# A nanobody against the hydrogenase assembly chaperone HypC

The starting design was a 122-residue nanobody modelled against bacterial HypC.

Target: MCIAVPMKILSIENNKAVVELGGITRKARIDLIPDLKVGDYVIVYAGFAIEKVDEKMAKEVQEIFDEIQEYE

Starting design: QVQLVETGGGLVQAGGSLRLSCAASGNTANLVLMGWYRQAPGKQRELVAAIFPIGLANYADSVQGRFTISRDNAKNAVYLQMNSLTPEDTAVYFCNAIAALDPYYEEFEQYWGQGTQVTVSS

Structure prediction before any mutation:
């Protein structure tokens, strides 16, 4: 089972956000979660933010993801 | 083009239940999200519930625990079971479907049903 890695919201325009993980950006719809802000972390599925993730937990998961990339 | 047909609205007493149905027809292959919005007089349309083909569902806080959305992928249909209804739930309920227009999920098209009235009396 794959581990979902939270992506950070860099910008919001209407119902769309730019999200980022490890230097890679993509677009996500934010229609399903009220009150998202720049700097929040979200899980994205099928182009939609589906869950907001606590910043502390998100950074822990991202740290683990970064460590895996270093052992390539 | 996708056509959405809603059924199941009506008048119900507070504490009662209703089940809404929405069937999608036409070019349904790229539908990535189906769900329900509602609009009460004088208020903005708000999300009630939405569901992905894999069964992942999202609910507005105001209906969590009382409403259940489900999906029949073979029929391209979604259902909203509404329990413990209160007068605050009175609204026109709209079926909504969203299709992805590209494999990278950057462009979408949105479809709406005509709406079905739900009225909850005290």
């Amino acid at each position: 089972m794959c581990i979902a890695v939270p992506m950070k919201i860099l910008s919001i325009e209407n119902n769309k956000a730019v999200v980022e993980l490890g230097g890679i950006t993509r677009k996500a719809r934010i229609d399903l979660i009220p009150d998202l802000k720049v700097g929040d972390y979200v899980i994205v599925y099928a182009g939609f933010a589906i869950e907001k993730v606590d910043e502390k937990m998100a950074k822990e998961v991202q740290e683990i993801f970064d460590e895996i990339q270093e052992y390539e | 083009q996708v056509q959405l047909v809603e059924t199941g609205g009506g008048l119900v007493q507070a504490g009662g239940s209703l089940r809404l149905s929405c069937a999608a027809s036409g070019n349904t292959a790229n539908l990535v999200l189906m769900g329900w919005y509602r609009q009460a007089p004088g208020k903005q349309r708000e999300l009630v519930a939405a569901i992905f083909p894999i069964g992942l569902a999202n609910y507005a806080d105001s209906v969590q625990g009382r409403f259940t959305i489900s999906r029949d992928n073979a029929k391209n249909a979604v259902y909203l079971q509404m329990n413990s209804l209160t007068p605050e739930d009175t609204a026109v309920y709209f079926c909504n479907a969203i299709a992805a227009l590209d494999p990278y999920y950057e462009e979408f098209e949105q479809y709406w049903g005509q709406g079905t009235q739900v009225t909850v009396s005290s």

Numbering is sequential along each chain, with no antibody scheme. The binder covered a largely hydrophobic patch of strands and loops, with F52 of CDR2 lying against target L32, Y45, A46, F48 and I50. Binder L33 from CDR1, framework L47, and I54 and L56 from CDR2 surrounded it, while CDR3 brought I98, Y105 and F108 to target R29 and the stretch from A46 to F48.

All structures and outcomes here were computed, and no affinity was measured.

## The CDR2 face

With F52K/Q110H, the binder ended up with far weaker predicted binding. Binder F52 had sat amid the hydrophobic patch, while Q110 only grazed target R29. The variant could not be placed reliably, so blaming the loss of that central ring is only an inference.

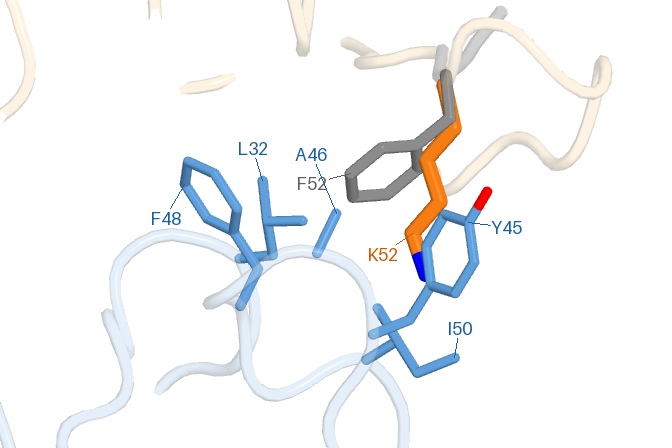
F52K laid onto the earlier pose by target L32, Y45, A46, F48 and I50, with the old side chain gray, the new orange and the target's residues blue. Dashes in these pictures mark polar contacts in a single prediction; the text follows the consensus of the predictions, so the two can differ.

The I54V design performed on par with the running best in the predictions. Valine met target Y45 as isoleucine had, so the extra carbon seemed dispensable. I54 stayed.

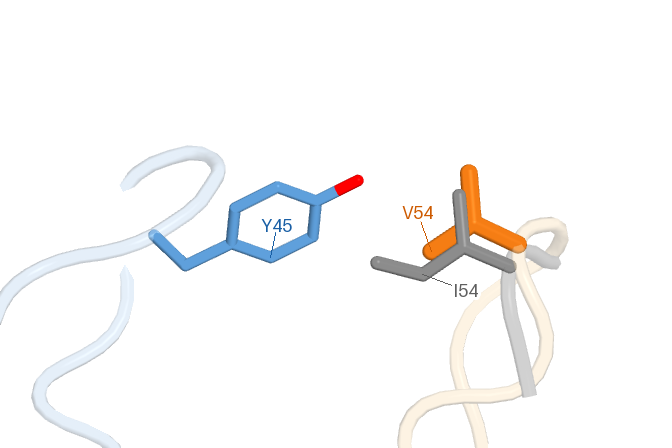
I54V beside target Y45.

L56M behaved computationally as an equivalent of the running best. Methionine kept leucine's contact with target I50 and also reached Y45, to no evident benefit, so L56 was retained.

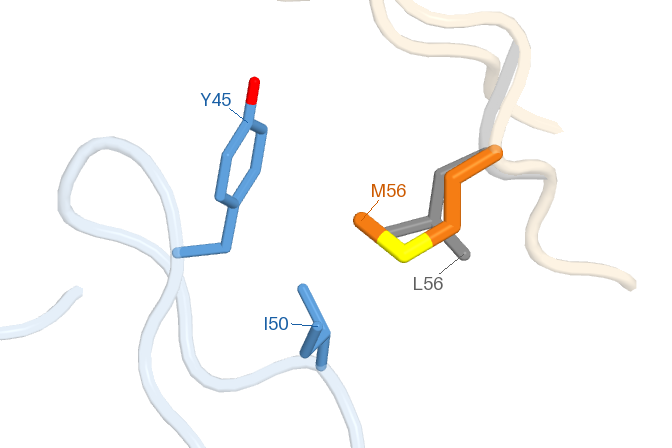
L56M with target Y45 and I50.

Adopting N58F was predicted to hold the target more tightly. Asparagine had only brushed target L32 and I50, whereas phenylalanine settled against both and reached target I33. Covering these aliphatic side chains probably outweighed binder F52 losing touch with target A46. This became the running best.

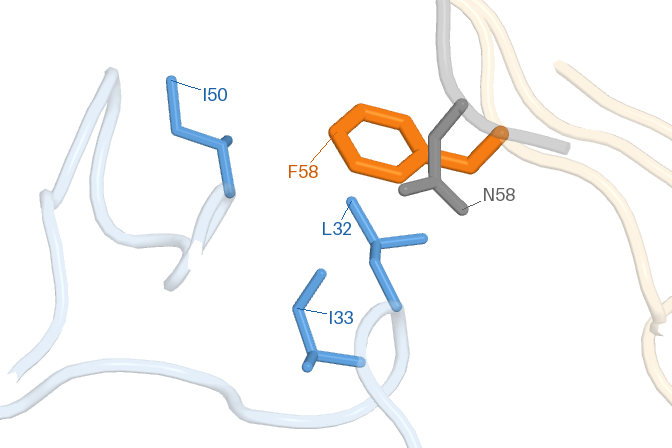
N58F with target L32, I33 and I50.

## CDR3 and target R29

I98V/Q110E improved predicted binding, and both substitutions were carried forward. Valine preserved isoleucine's contact with target F48. Glutamine had lacked a steady partner, but glutamate formed a salt bridge with target R29, despite the like charge of target D31 nearby. That bridge is the plausible source of the gain, though neither change was tested alone.

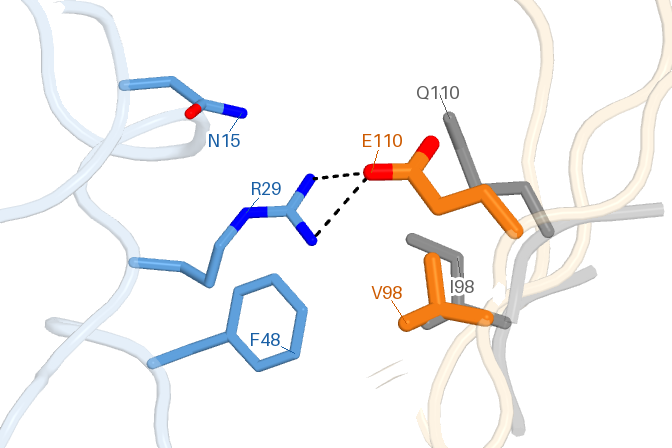
I98V/Q110E with target N15, R29 and F48.

Compared with the running best, F108Y/E110A showed a loss of predicted affinity and was dropped. Tyrosine stayed against target R29 and F48 and added hydrogen bonds to the backbone of A46 and G47, while alanine gave up the R29 salt bridge. The new bonds may not have repaid that loss.

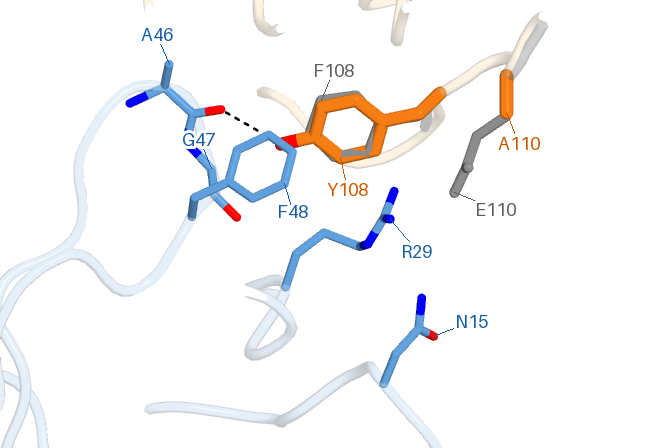
F108Y/E110A with target N15, R29, A46, G47 and F48.

With V98G/E110D, the binder came out stronger in the predictions, making it the running best. Glycine abandoned target F48, and the shorter aspartate kept the R29 bridge. Binder E106 gained a salt bridge to target R26 and contact with K27, and F52 regained A46, although binder L56, F58 and Y105 parted from target I50, I33 and G47, respectively. CDR3 may have settled differently, but the credit cannot be divided between the substitutions.

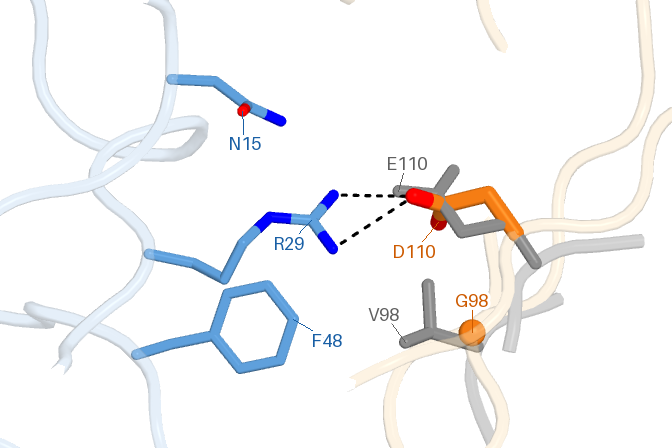
V98G/E110D with target N15, R29 and F48.

The L33S/D110Y design fared far worse computationally than the running best. Serine kept leucine's contact with target F48 but lost L32, and tyrosine traded the R29 salt bridge for a hydrogen bond and packing. Binder F52 also left target I50. Either substitution could have done the damage, and neither was kept.

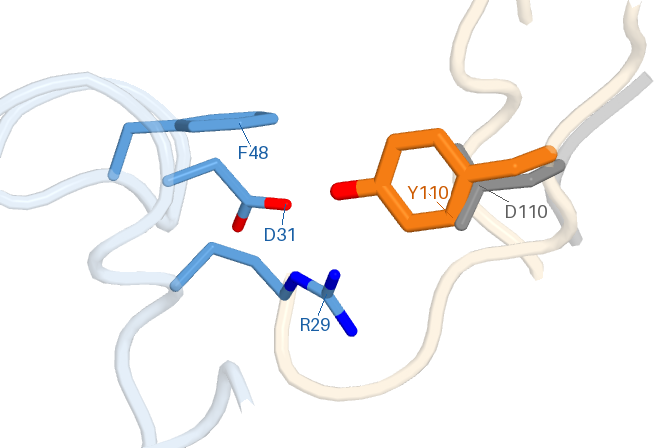
D110Y with target R29, D31 and F48.

## Binder positions 52 and 110

F52D behaved as a severely compromised binder in the model and was rejected. Of the whole patch that phenylalanine had covered, aspartate retained only target Y45, with which it formed a hydrogen bond. Binder L33 and I54 lost contacts too. A small, charged group was presumably a poor match for so nonpolar a surface.

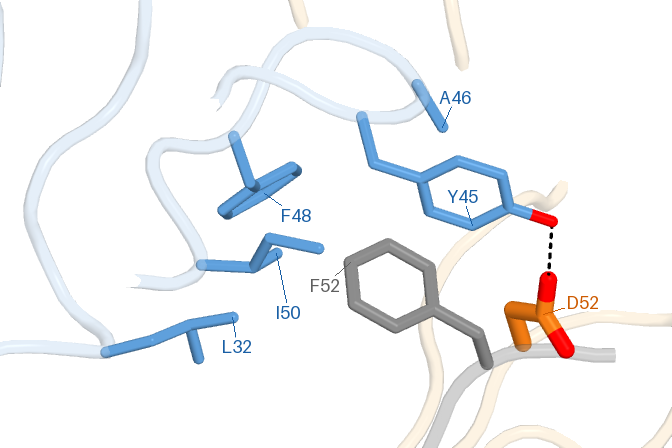
F52D with target L32, Y45, A46, F48 and I50.

With D110Y alone, the target was predicted to be held far more weakly, so D110 stayed. Tyrosine again lay against target R29 and hydrogen-bonded to it, but offered no countercharge. Binder E106 lost its bridge to target R26, and F108 left R29 and G47. The aspartate may therefore have helped position the surrounding loop, and this substitution sufficed for a large loss without L33S.

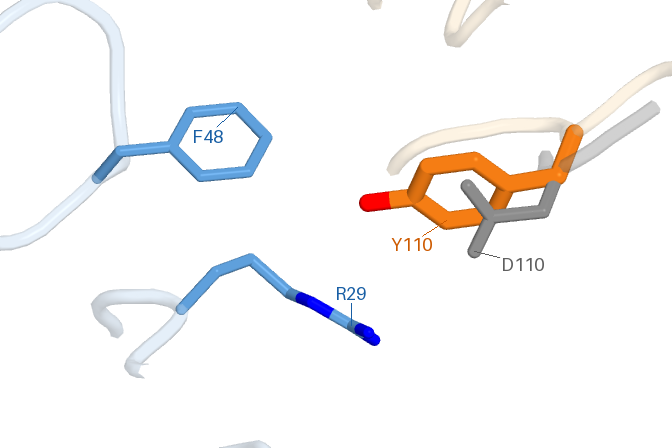
D110Y with target R29 and F48.

F52H sharply reduced predicted binding and was discarded. Histidine kept most of phenylalanine's partners, missing target A46, and hydrogen-bonded to the Y45 backbone. Around it, binder L47 left target L32, F58 left I50 and E106 lost its R26 bridge, though other contacts formed. A ring alone seemed insufficient, perhaps because burying a polar one means stripping away its water.

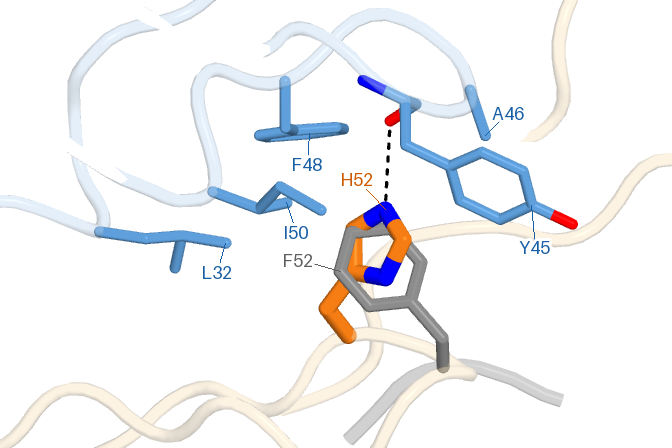
F52H with target L32, Y45, A46, F48 and I50.

## Position 58 and the flanking loops

F58I/Y105R showed a large loss of predicted affinity against the running best and was set aside. Isoleucine still met target L32 and I50, and arginine met A46 as tyrosine had. The contacts do not explain the drop, although both substitutions removed an aromatic ring.

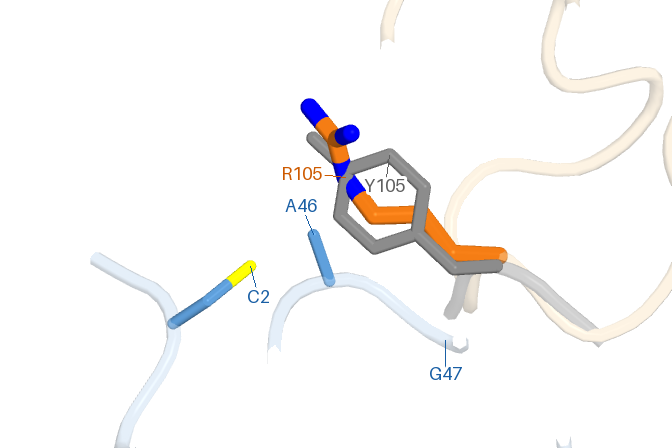
Y105R with target C2, A46 and G47.

With L33R/Y105L, predicted binding ended up weaker, and neither change was kept. Arginine held on to target F48 and formed a salt bridge with D31, but lost L32 and brought positive charge near R29. Leucine 105 kept target A46 and added a backbone hydrogen bond to R26. Binder F108 left R29 and E106 lost its R26 bridge, so the arginine may have unsettled this charged edge, though its effect was not isolated.

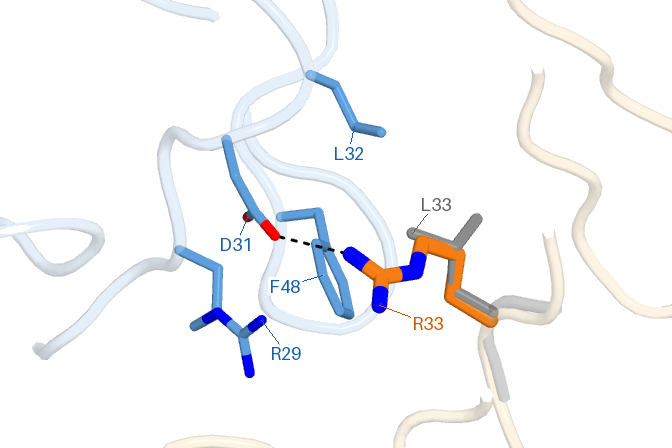
L33R with target R29, D31, L32 and F48.

The F58M/D110E design performed far below the running best in the predictions and was not retained. Methionine kept target L32 and I50, and glutamate kept the R29 bridge, but binder E106 lost its bridge to R26 and F108 left G47. Glutamate had been part of an earlier gain, so the cause may have been the missing ring, a poorer fit of the longer acid alongside G98, or both.

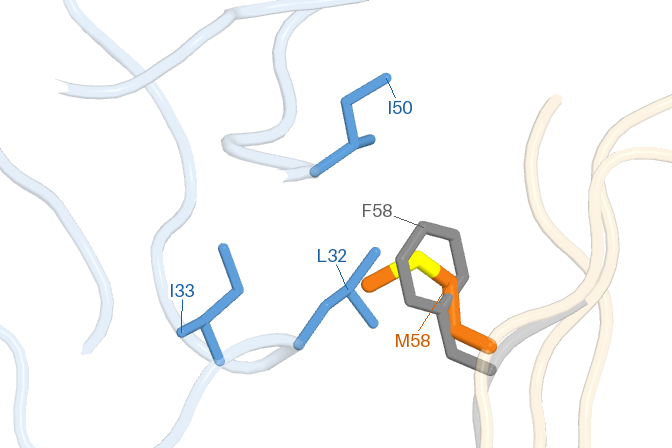
F58M with target L32, I33 and I50.

F58L behaved as a weaker binder in the model, so F58 stayed. Leucine touched target L32 and I50 just as phenylalanine had, while binder F108 lost G47. This lone substitution suggested that hydrophobicity was not enough, and that the broad, flat ring covered these residues better.

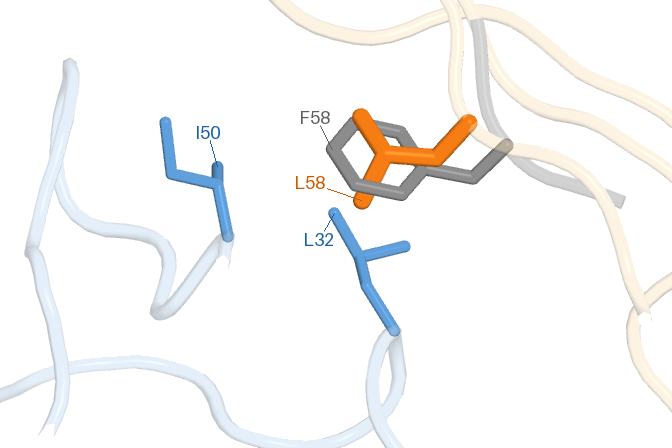
F58L with target L32 and I50.

Adopting F58N/D110Q was expected to loosen the hold on the target greatly, and it was rejected. Asparagine stayed against target L32 and hydrogen-bonded to its backbone but lost I50. Neutral glutamine scarcely reached R29, and binder E106 lost its R26 bridge. Both positions had reverted to their starting residues, probably sacrificing nonpolar coverage and charge pairing together.

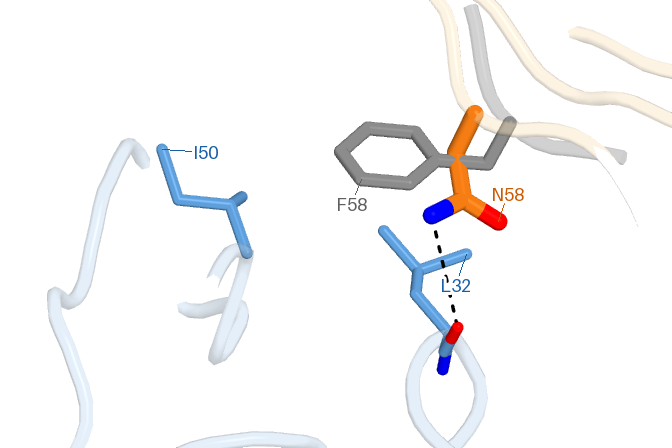
F58N with target L32 and I50.

## What HypC wants from a binder

The best design overall carried N58F/I98G/Q110D. It was predicted to bind far better than the start, with a moderately confident interface.

Final design: QVQLVETGGGLVQAGGSLRLSCAASGNTANLVLMGWYRQAPGKQRELVAAIFPIGLAFYADSVQGRFTISRDNAKNAVYLQMNSLTPEDTAVYFCNAGAALDPYYEEFEDYWGQGTQVTVSS

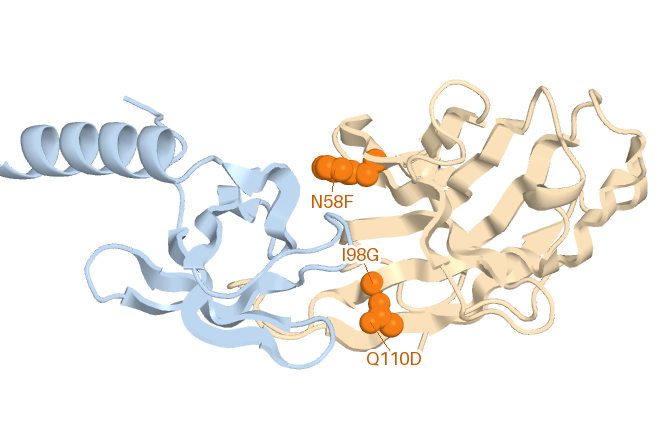
The final complex, with the target pale blue, the binder pale orange and the side chains that differ from the start as orange spheres.

The predictions favor nonpolar aromatic rings over the hydrophobic patch: binder F52 across target L32, Y45, A46, F48 and I50, and F58 against L32 and I50. Binder L33, L47, Y105 and F108 completed that cover, though none was tested singly. Positions 54 and 56 each tolerated a similar hydrophobic residue, and position 98 did not need to touch the target.

Along the basic edge, the predictions favor acids, above all binder D110 opposite target R29, in combination with G98. Binder E106 and E107 paired with target R26 and K27 in the final model, but were never varied. They disfavor polar or charged residues at 52, smaller or nonaromatic ones at 58, and neutral ones at 110. New hydrogen bonds repeatedly failed to make up for lost hydrophobic coverage or a lost R29 salt bridge.